# Substitutions in a nanobody directed at a MarR family regulator

The target was a bacterial MarR family transcriptional regulator with the sequence: MSVRVRRVHEAPEPDDGVRVLVDRLWPRGLAKEAAQVDEWPKALTPSTELRRWYHADGGSYEEFRERYEAELAAPEAAELLDHVRELAAKGPVTLLTASKDTGHSHAAVLARLLAG

The starting nanobody, numbered sequentially along its chain, was: EVQLVESGGRLVRTGGSLRLSCAASGYTSSGAIYGWFRQAPGKEREVVAAIRLLLGTTWYADSVKGRFTISRDNAKNTVYLQMNSLKPEDTAVYYCARLILLLEFGSVEFEASYWGQGTQVTVSS

Modelled complex:
Amino acid sequence: MSVRVRRVHEAPEPDDGVRVLVDRLWPRGLAKEAAQVDEWPKALTPSTELRRWYHADGGSYEEFRERYEAELAAPEAAELLDHVRELAAKGPVTLLTASKDTGHSHAAVLARLLAG
Amino acid sequence: EVQLVESGGRLVRTGGSLRLSCAASGYTSSGAIYGWFRQAPGKEREVVAAIRLLLGTTWYADSVKGRFTISRDNAKNTVYLQMNSLKPEDTAVYYCARLILLLEFGSVEFEASYWGQGTQVTVSS
């Protein structure tokens, strides 16, 4: 099972496997035909309220992670996580985000949960 | 650069059969999903069928289940749509497309990231 995080603006690579966009909005300045995104499970993204709180109030990444993990426990999100786990059991999966700091992003939270 | 070329559209009688082909050239990732949309006159394009190339997993619109079959030949980078028991309401321009799978609330939806030029299918009474 292999799940990794890449920036969506980096060129697709053969080892990416199934390319899954985990941002709520389509990345600015990126044509869909060039991105080679295969799946876009928008329900795996943080709620607008949570994202706004984190950016506006300057809360810690740890507080963000805890609240985001709580959101991911909802039935719809849990089902989508299981779907991605099934994909990862069959081959490589790459989570894609426009976030510049992928190590402190919601995509990193997802990758950690999928590895566990 | 991906290029999609459809072929096989023609006039057929109600109850008839027809097979469409879509040849894809260029880079194909292991996660690629291809499928068929159709657009009847005065209507919006609607997805008809989709297939994940590597795994062969398929999806069909309710209106064509049991009548249409999507398949692939990975050696030729080609996707097929076998259409049986054709009806006048199947009349449309059929487009091959590379798809993005949108996942929401058990609902399966697709968005095209790239289109072919289309091939006309006409089903006469």
């Amino acid at each position: 099972m292999s799940v990794r995080v890449r920036r969506v603006h980096e060129a697709p690579e053969p080892d990416d496997g199934v390319r899954v966009l985990v941002d709520r909005l389509w990345p600015r300045g990126l044509a869909k035909e060039a991105a080679q995104v295969d799946e876009w499970p928008k329900a795996l993204t943080p709620s607008t309220e949570l994202r706004r709180w984190y950016h506006a109030d300057g809360g810690s990444y740890e507080e963000f992670r805890e609240r985001y993990e709580a959101e991911l426990a909802a039935p719809e999100a849990a089902e989508l996580l299981d779907h991605v786990r099934e994909l990862a059991a069959k081959g490589p999966v790459t989570l894609l985000t426009a976030s510049k700091d992928t190590g402190h992003s919601h995509a990193a939270v997802l990758a950690r949960l999928l590895a566990g | 650069e991906v290029q999609l070329v459809e072929s096989g559209g023609r006039l057929v009688r109600t109850g008839g059969s027809l097979r469409l082909s879509c040849a894809a050239s260029g880079y194909t990732s292991s996660g690629a999903i291809y499928g068929w949309f159709r657009q009847a006159p005065g209507k919006e394009r609607e997805v008809v069928a989709a297939i994940r190339l590597l795994l062969g997993t398929t999806w069909y619109a309710d209106s064509v289940k049991g009548r249409f079959t999507i398949s692939r030949d990975n050696a030729k980078n080609t996707v097929y749509l076998q259409m049986n028991s054709l009806k006048p309401e199947d009349t449309a321009v059929y487009y091959c497309a590379r798809l993005i799978l949108l996942l929401e609330f058990g609902s399966v939806e697709f968005e095209a990231s790239y289109w072919g030029q289309g091939t006309q299918v006409t089903v006469s009474s």

All structures and binding outcomes described here were computed by a structure prediction model, and none was measured experimentally.

(1) When Leu103Phe+Glu104Asp was introduced into the binder's CDR3, predicted binding improved greatly. Leu103 had rested against target Pro41 and Leu80; the larger phenylalanine also reached target His83 and formed backbone hydrogen bonds with target Trp40 and Lys42. Glu104 had lacked a steady partner, and Asp104 only grazed target Lys42. Binder Phe105 moved from target Glu76 toward Arg24 and Lys42. A better-seated ring may have aligned the loop with the target strand, although neither substitution was isolated. Both were carried forward.

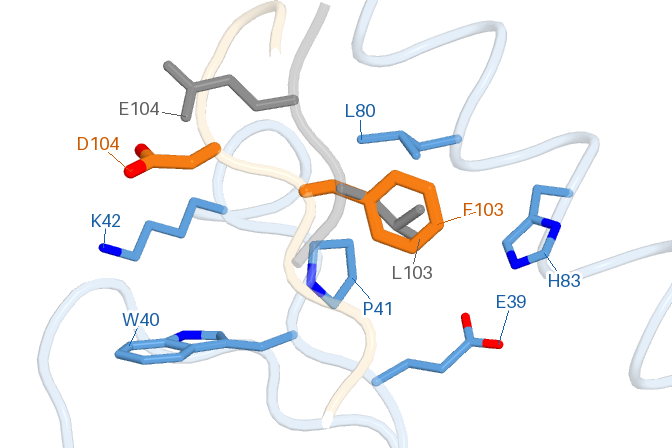
Leu103Phe+Glu104Asp near target Trp40, Pro41, Lys42, Leu80 and His83, with old side chains gray, new ones orange and target residues blue. These views use one predicted model apiece and draw its polar contacts as dashes; the text goes by what most predictions agree on, which may be fewer bonds.

(2) The Phe105Pro+Gly106Asp variant was classified by the model as strongly affinity-reducing and was discarded. In CDR3, Phe105 had covered target Arg24, Lys42 and Ala43, whereas proline touched only target Glu76. Asp106 lost the backbone hydrogen bond that glycine had made to that glutamate, and binder Phe103 lost its bond to target Trp40. A rigid proline beside a new negative charge may have distorted the loop.

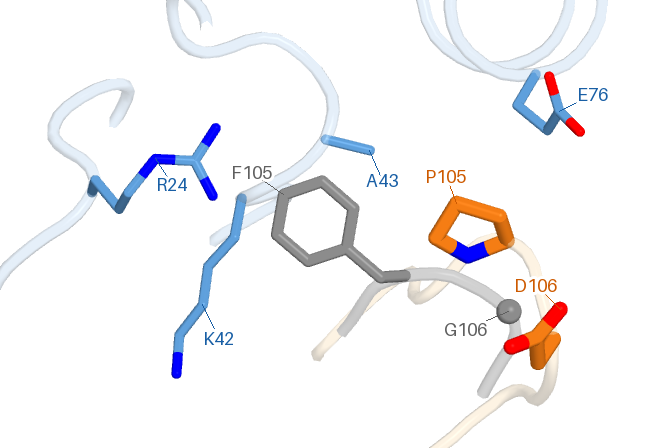
Phe105Pro+Gly106Asp with target Arg24, Lys42, Ala43 and Glu76.

(3) Owing to Ile100His+Asp104Glu, the modelled complex weakened greatly, and the variant was dropped. Ile100 in CDR3 had nestled against target Trp26, Val37 and Glu39, but histidine lay against target Lys32 and Asp38 instead. Glu104 gained a salt bridge with target Lys42. That ion pair apparently could not offset the other changes, plausibly including the loss of hydrophobic contact at position 100.

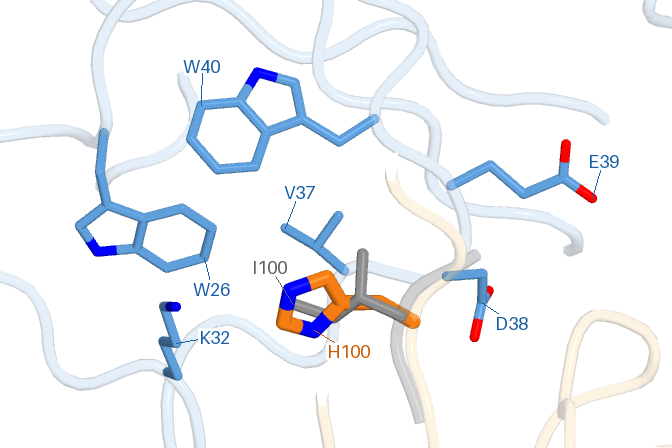
Ile100His with target Trp26, Lys32, Val37, Asp38 and Glu39.

(4) The Gly31Asn+Phe105Pro variant was predicted to be a much worse binder than the best design so far and was set aside. In CDR1, Asn31 still hydrogen-bonded to the backbone of target Gly17, as glycine had, and lay against target Val18. Pro105 again exchanged the phenylalanine's contacts for target Glu76, and binder Phe103 again lost its bond to target Trp40. This recurrence suggested that proline disturbed the neighbouring backbone pairing.

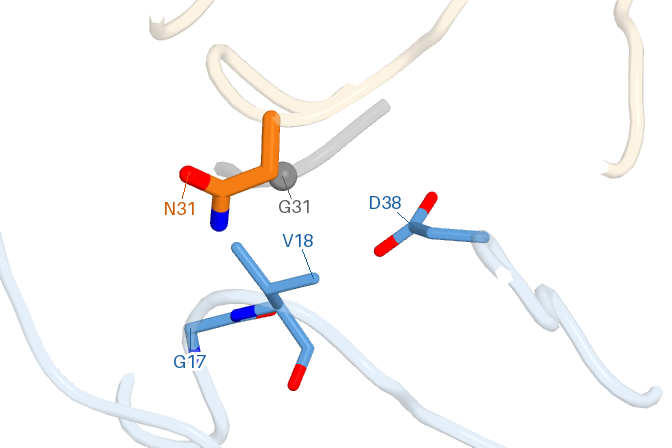
Gly31Asn with target Gly17, Val18 and Asp38.

(5) Per the model, Arg98Phe+Phe103Trp probably lowered affinity, and it was not kept. Arg98 in CDR3 had formed a salt bridge with target Asp38 and a hydrogen bond with target Gln36. Phenylalanine could supply neither and found no steady contact. Trp103 preserved the interactions of Phe103 and added target Glu39, which made the missing arginine the likelier cause.

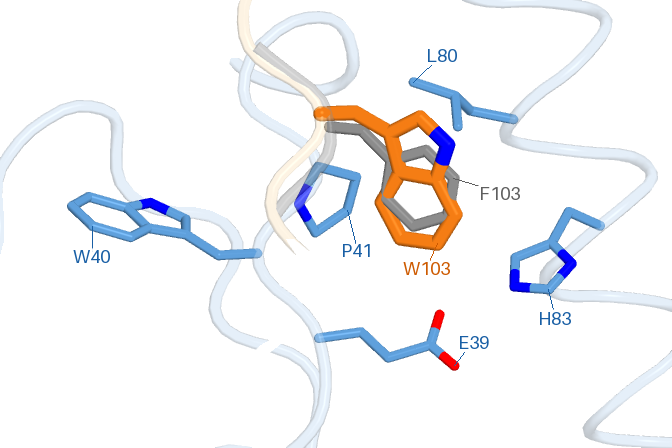
Phe103Trp with target Glu39, Trp40, Pro41, Leu80 and His83.

(6) With Arg98Thr+Leu102Ser in place, predicted binding was weaker than for the best design so far, which was retained. The short, neutral threonine lost the arginine's hold on target Gln36 and Asp38. Leu102 had lain against target Trp40 and Lys42, whereas serine merely brushed the tryptophan. The loss of either charge pairing or nonpolar surface could have been responsible.

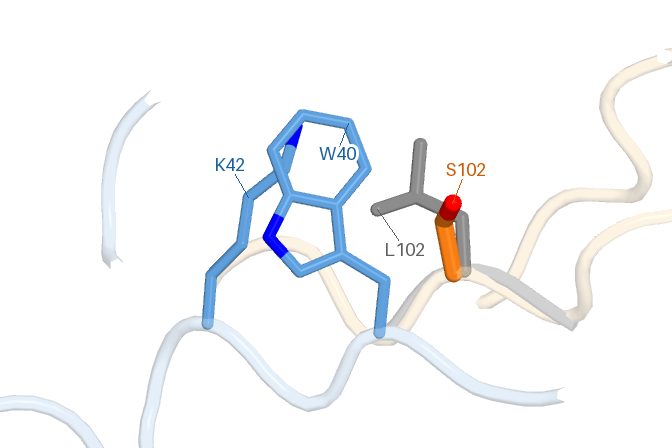
Leu102Ser with target Trp40 and Lys42.

(7) When Leu101Gly+Leu102Ile was introduced, predicted binding stayed about the same, and the pair was not adopted. Gly101 gave up the leucine's contact with target Glu39 but kept the backbone hydrogen bonds to target Asp38 and Trp40. Ile102 touched target Trp40 and Lys42 as leucine had. Position 101 therefore seemed to act mainly through its backbone, although new contacts, such as binder Arg52 with target His83, may have masked a loss.

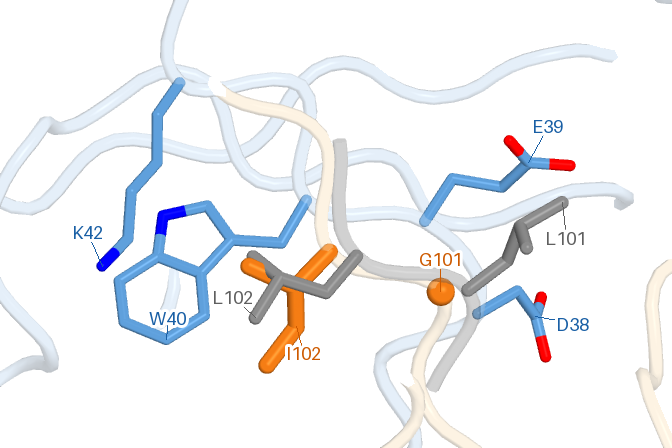
Leu101Gly+Leu102Ile with target Asp38, Glu39, Trp40 and Lys42.

(8) Owing to Ser29Thr+Tyr114Asn, the modelled complex strengthened, and both substitutions were carried forward. Ser29 in CDR1 had only skimmed the target; threonine, with its extra methyl group, settled against target Arg19 and bonded through its backbone to target Gln36. In CDR3, Asn114 kept the tyrosine's contact with target Glu33 and added a hydrogen bond to that residue's backbone. Either site could have supplied the gain.

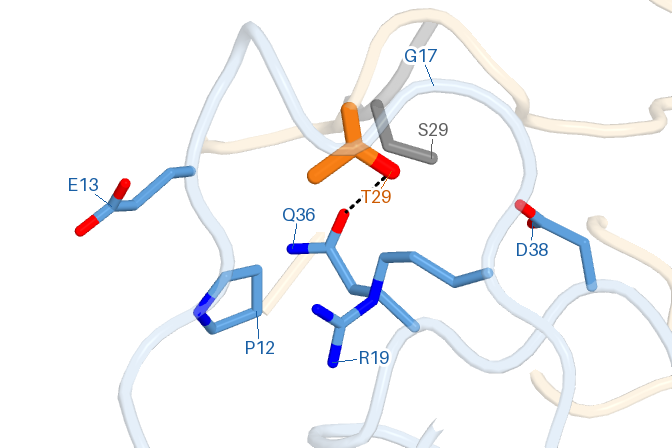
Ser29Thr with target Gly17, Arg19, Gln36 and Asp38.

(9) The Thr29Lys+Leu101His variant was classified by the model as strongly affinity-reducing and was rejected. Lys29 formed a salt bridge with target Asp38 but abandoned the threonine's contacts with target Arg19 and Gln36. His101 kept its backbone pairing and hydrogen-bonded to target Glu39. Meanwhile, binder Tyr27 and Gly31 lost hydrogen bonds to the target, suggesting that the long lysine was accommodated at the expense of the surrounding CDR1.

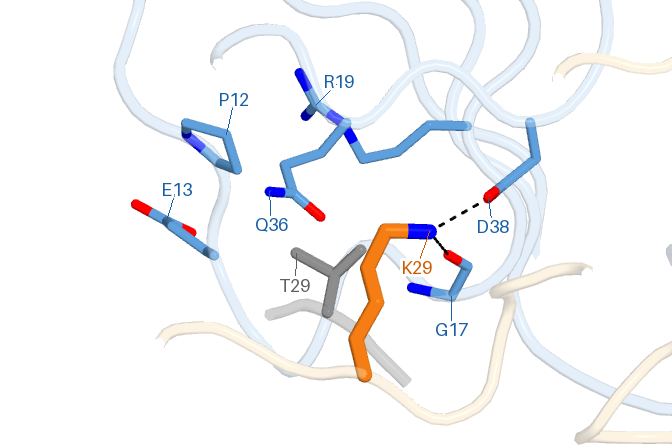
Thr29Lys with target Gly17, Arg19, Gln36 and Asp38.

(10) The Phe103Trp+Ser113Arg variant was predicted to be a far poorer binder than the best design so far and was dropped. Trp103 reproduced the phenylalanine's contacts. Ser113 in CDR3 had touched only target Lys32, while arginine extended to target Gln36, Val37 and Asp38, forming a salt bridge with the last. Binder Tyr27 and Thr29 lost contacts, so the arginine may have crowded a region already engaged by CDR1 and binder Arg98.

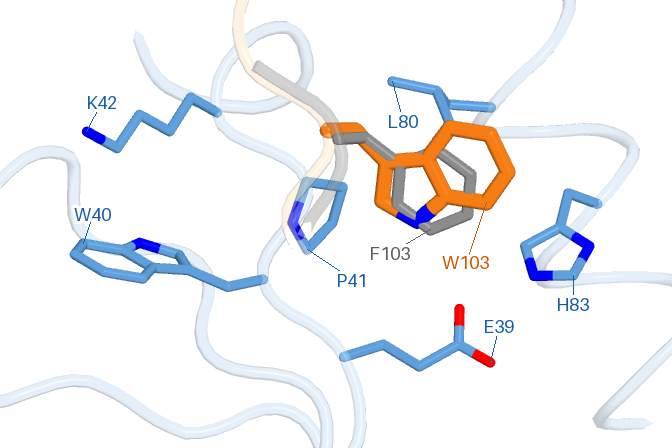
Phe103Trp with target Trp40, Pro41, Lys42, Leu80 and His83.

(11) Per the model, Leu55Ile+Phe103Tyr probably reduced affinity, and it was not retained. In CDR2, Ile55 kept only a trace of the leucine's contact with target Lys90. Tyr103 hydrogen-bonded to target Glu39 and His83 but lost the backbone bonds to target Trp40 and Lys42. Since the larger tryptophan had preserved those bonds, the hydroxyl seemed more likely than bulk to have shifted the residue.

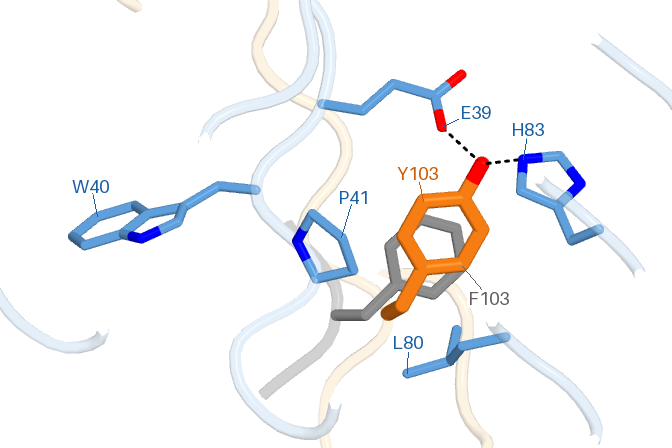
Phe103Tyr with target Glu39, Trp40, Pro41, Leu80 and His83.

(12) With Tyr27Phe+Ser113Leu in place, computed binding was weaker than for the best design so far, which stood unchanged. Lacking the tyrosine hydroxyl, Phe27 in CDR1 lost the hydrogen bond to the backbone of target Pro12, along with contact to target Pro14. Leu113 touched target Lys32 just as serine had. The visible losses lay at position 27, though a cost from leucine could not be excluded.

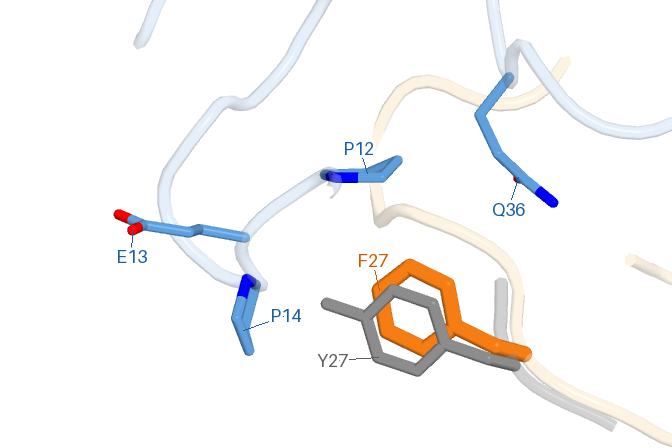
Tyr27Phe with target Pro12, Glu13, Pro14 and Gln36.

(13) When Phe105Trp+Glu111Tyr was introduced into CDR3, predicted binding weakened, and the variant was discarded. Trp105 retained contact with target Ala43 but not Arg24 or Lys42. Tyr111 leaned on target Lys32 without the salt bridge that glutamate had supplied. Larger aromatic side chains thus appeared to be a poor exchange for a fitted ring and a complementary charge.

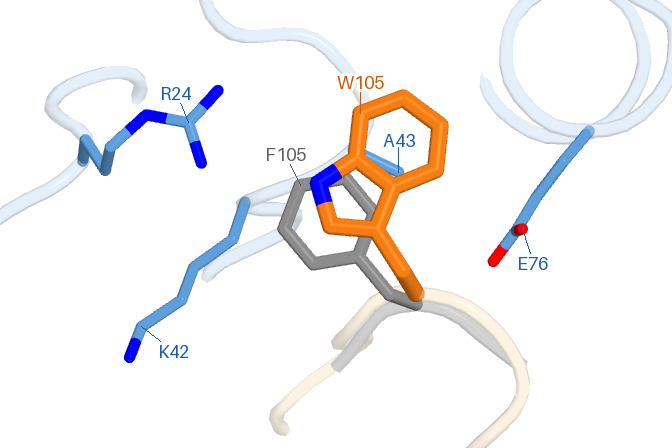
Phe105Trp with target Arg24, Lys42, Ala43 and Glu76.

(14) The Tyr34Phe+Leu54Gly variant was classified by the model as affinity-enhancing, and both substitutions were carried forward. Neither position 34 in CDR1 nor position 54 in CDR2 touched the target steadily, before or after, so their own contacts did not explain the result. Elsewhere, binder Val2 and Gly26 engaged target Gln36, and binder Thr28 met target Pro12, while binder Tyr27 lost hydrogen bonds to both. The effect may have been indirect, through loop conformation.

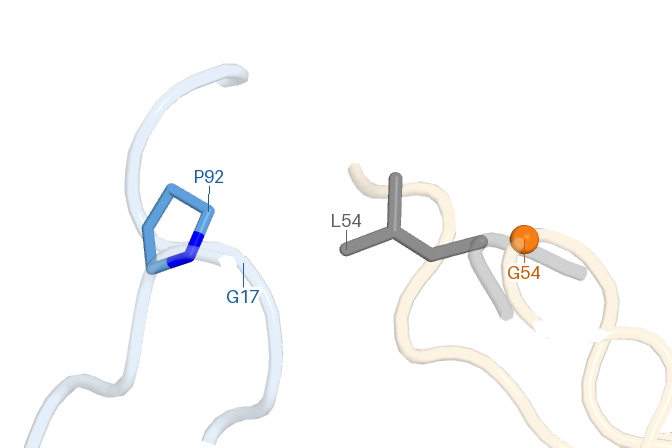
Leu54Gly with target Gly17 and Pro92.

(15) Owing to Arg98Tyr+Phe103Leu, the modelled complex weakened, and the pair was rejected. Tyr98 replaced the salt bridge to target Asp38 with a hydrogen bond and lost the arginine's bonds to the backbone of target Gln36 and Val37. Leu103 still touched target Leu80 and His83, but lost target Pro41 and the backbone pairing. This mirrored the first variant, consistent with phenylalanine helping to seat the loop.

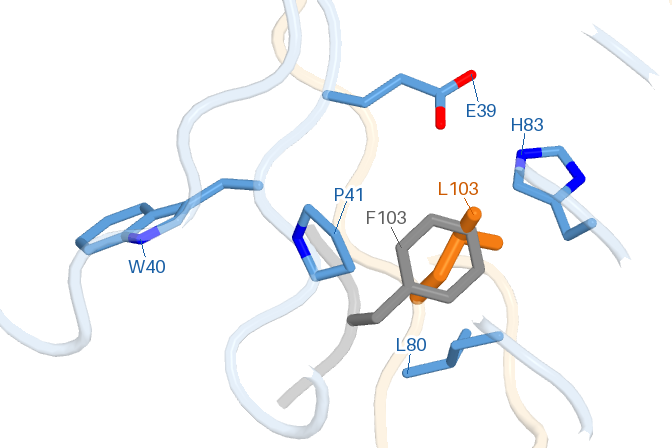
Phe103Leu with target Trp40, Pro41, Leu80 and His83.

(16) The Gly31Trp+Gly106Arg variant was predicted to be a much worse binder than the best design so far and was set aside. Where glycine had made only glancing contact, Trp31 spread across target Gly17, Val18, Lys90 and Gly91, but binder Val2, Gly26 and Thr28 lost their recently gained contacts. Arg106 lost the backbone bond to target Glu76. As aspartate had done likewise, that bond probably depended on glycine's size or flexibility more than on charge.

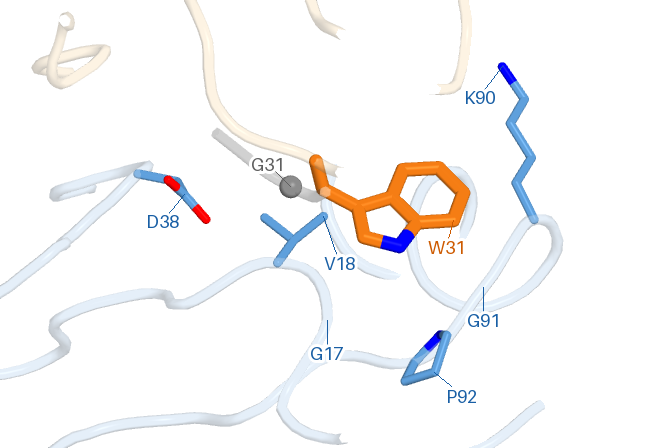
Gly31Trp with target Gly17, Val18, Lys90 and Gly91.

(17) Per the model, Thr29Ser+Asp104Glu probably lowered affinity, and it was not kept. Ser29 preserved the threonine's interactions with target Gly17 but lost target Pro14, and binder Thr28 withdrew from target Glu13 and Pro14. Asp104 by now formed a salt bridge with target Lys42, which glutamate maintained. Looser CDR1 packing without the threonine methyl group was therefore the more apparent explanation.

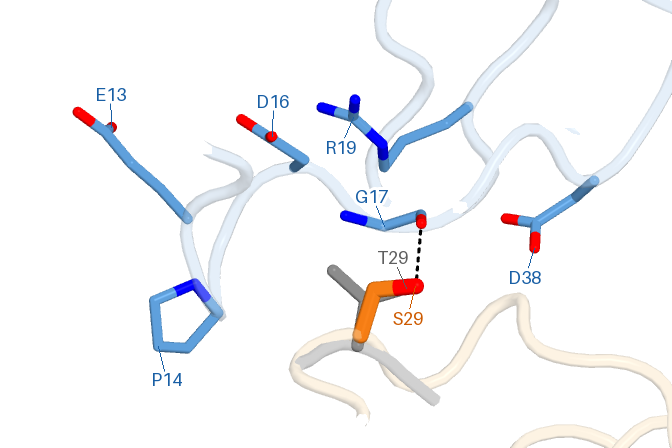
Thr29Ser with target Glu13, Pro14 and Gly17.

The best design overall was variant 14, which carried Ser29Thr+Tyr34Phe+Leu54Gly+Leu103Phe+Glu104Asp+Tyr114Asn. It had a confidently modelled interface and was predicted to bind far better than the starting nanobody. Its sequence was: EVQLVESGGRLVRTGGSLRLSCAASGYTTSGAIFGWFRQAPGKEREVVAAIRLGLGTTWYADSVKGRFTISRDNAKNTVYLQMNSLKPEDTAVYYCARLILLFDFGSVEFEASNWGQGTQVTVSS

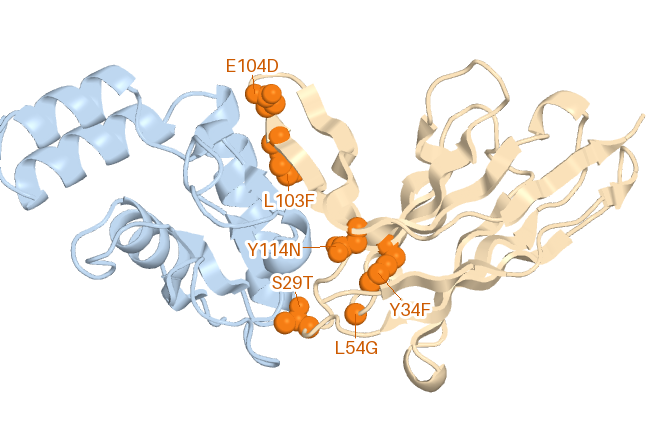
The whole final complex, with the target pale blue, the binder pale orange and side chains differing from the start as orange spheres.

Taken together, the predictions favored a CDR3 whose backbone at positions 101 and 103 paired with target Asp38, Trp40 and Lys42, supported by fitted hydrophobic side chains. These were Ile100 against target Trp26 and Val37, leucine or isoleucine at 102 against target Trp40, Phe103 against target Pro41, Leu80 and His83, and Phe105 against target Arg24, Lys42 and Ala43. Complementary charges surrounded this core, with binder Arg98, Asp104 and Glu111 meeting target Asp38, Lys42 and Lys32, respectively. At the margins, the model preferred the compact polar binder residues Thr29 and Asn114, as well as Phe34 together with Gly54.

The predictions disfavored binders that lost Arg98, placed proline at 105, enlarged Gly31 or Gly106, or put polar residues at 100 or 102. Variants with long basic residues at 29 or 113 also fared poorly, gaining salt bridges while existing contacts were lost. Because every substitution was tested with a partner, these preferences for individual positions remained inferences.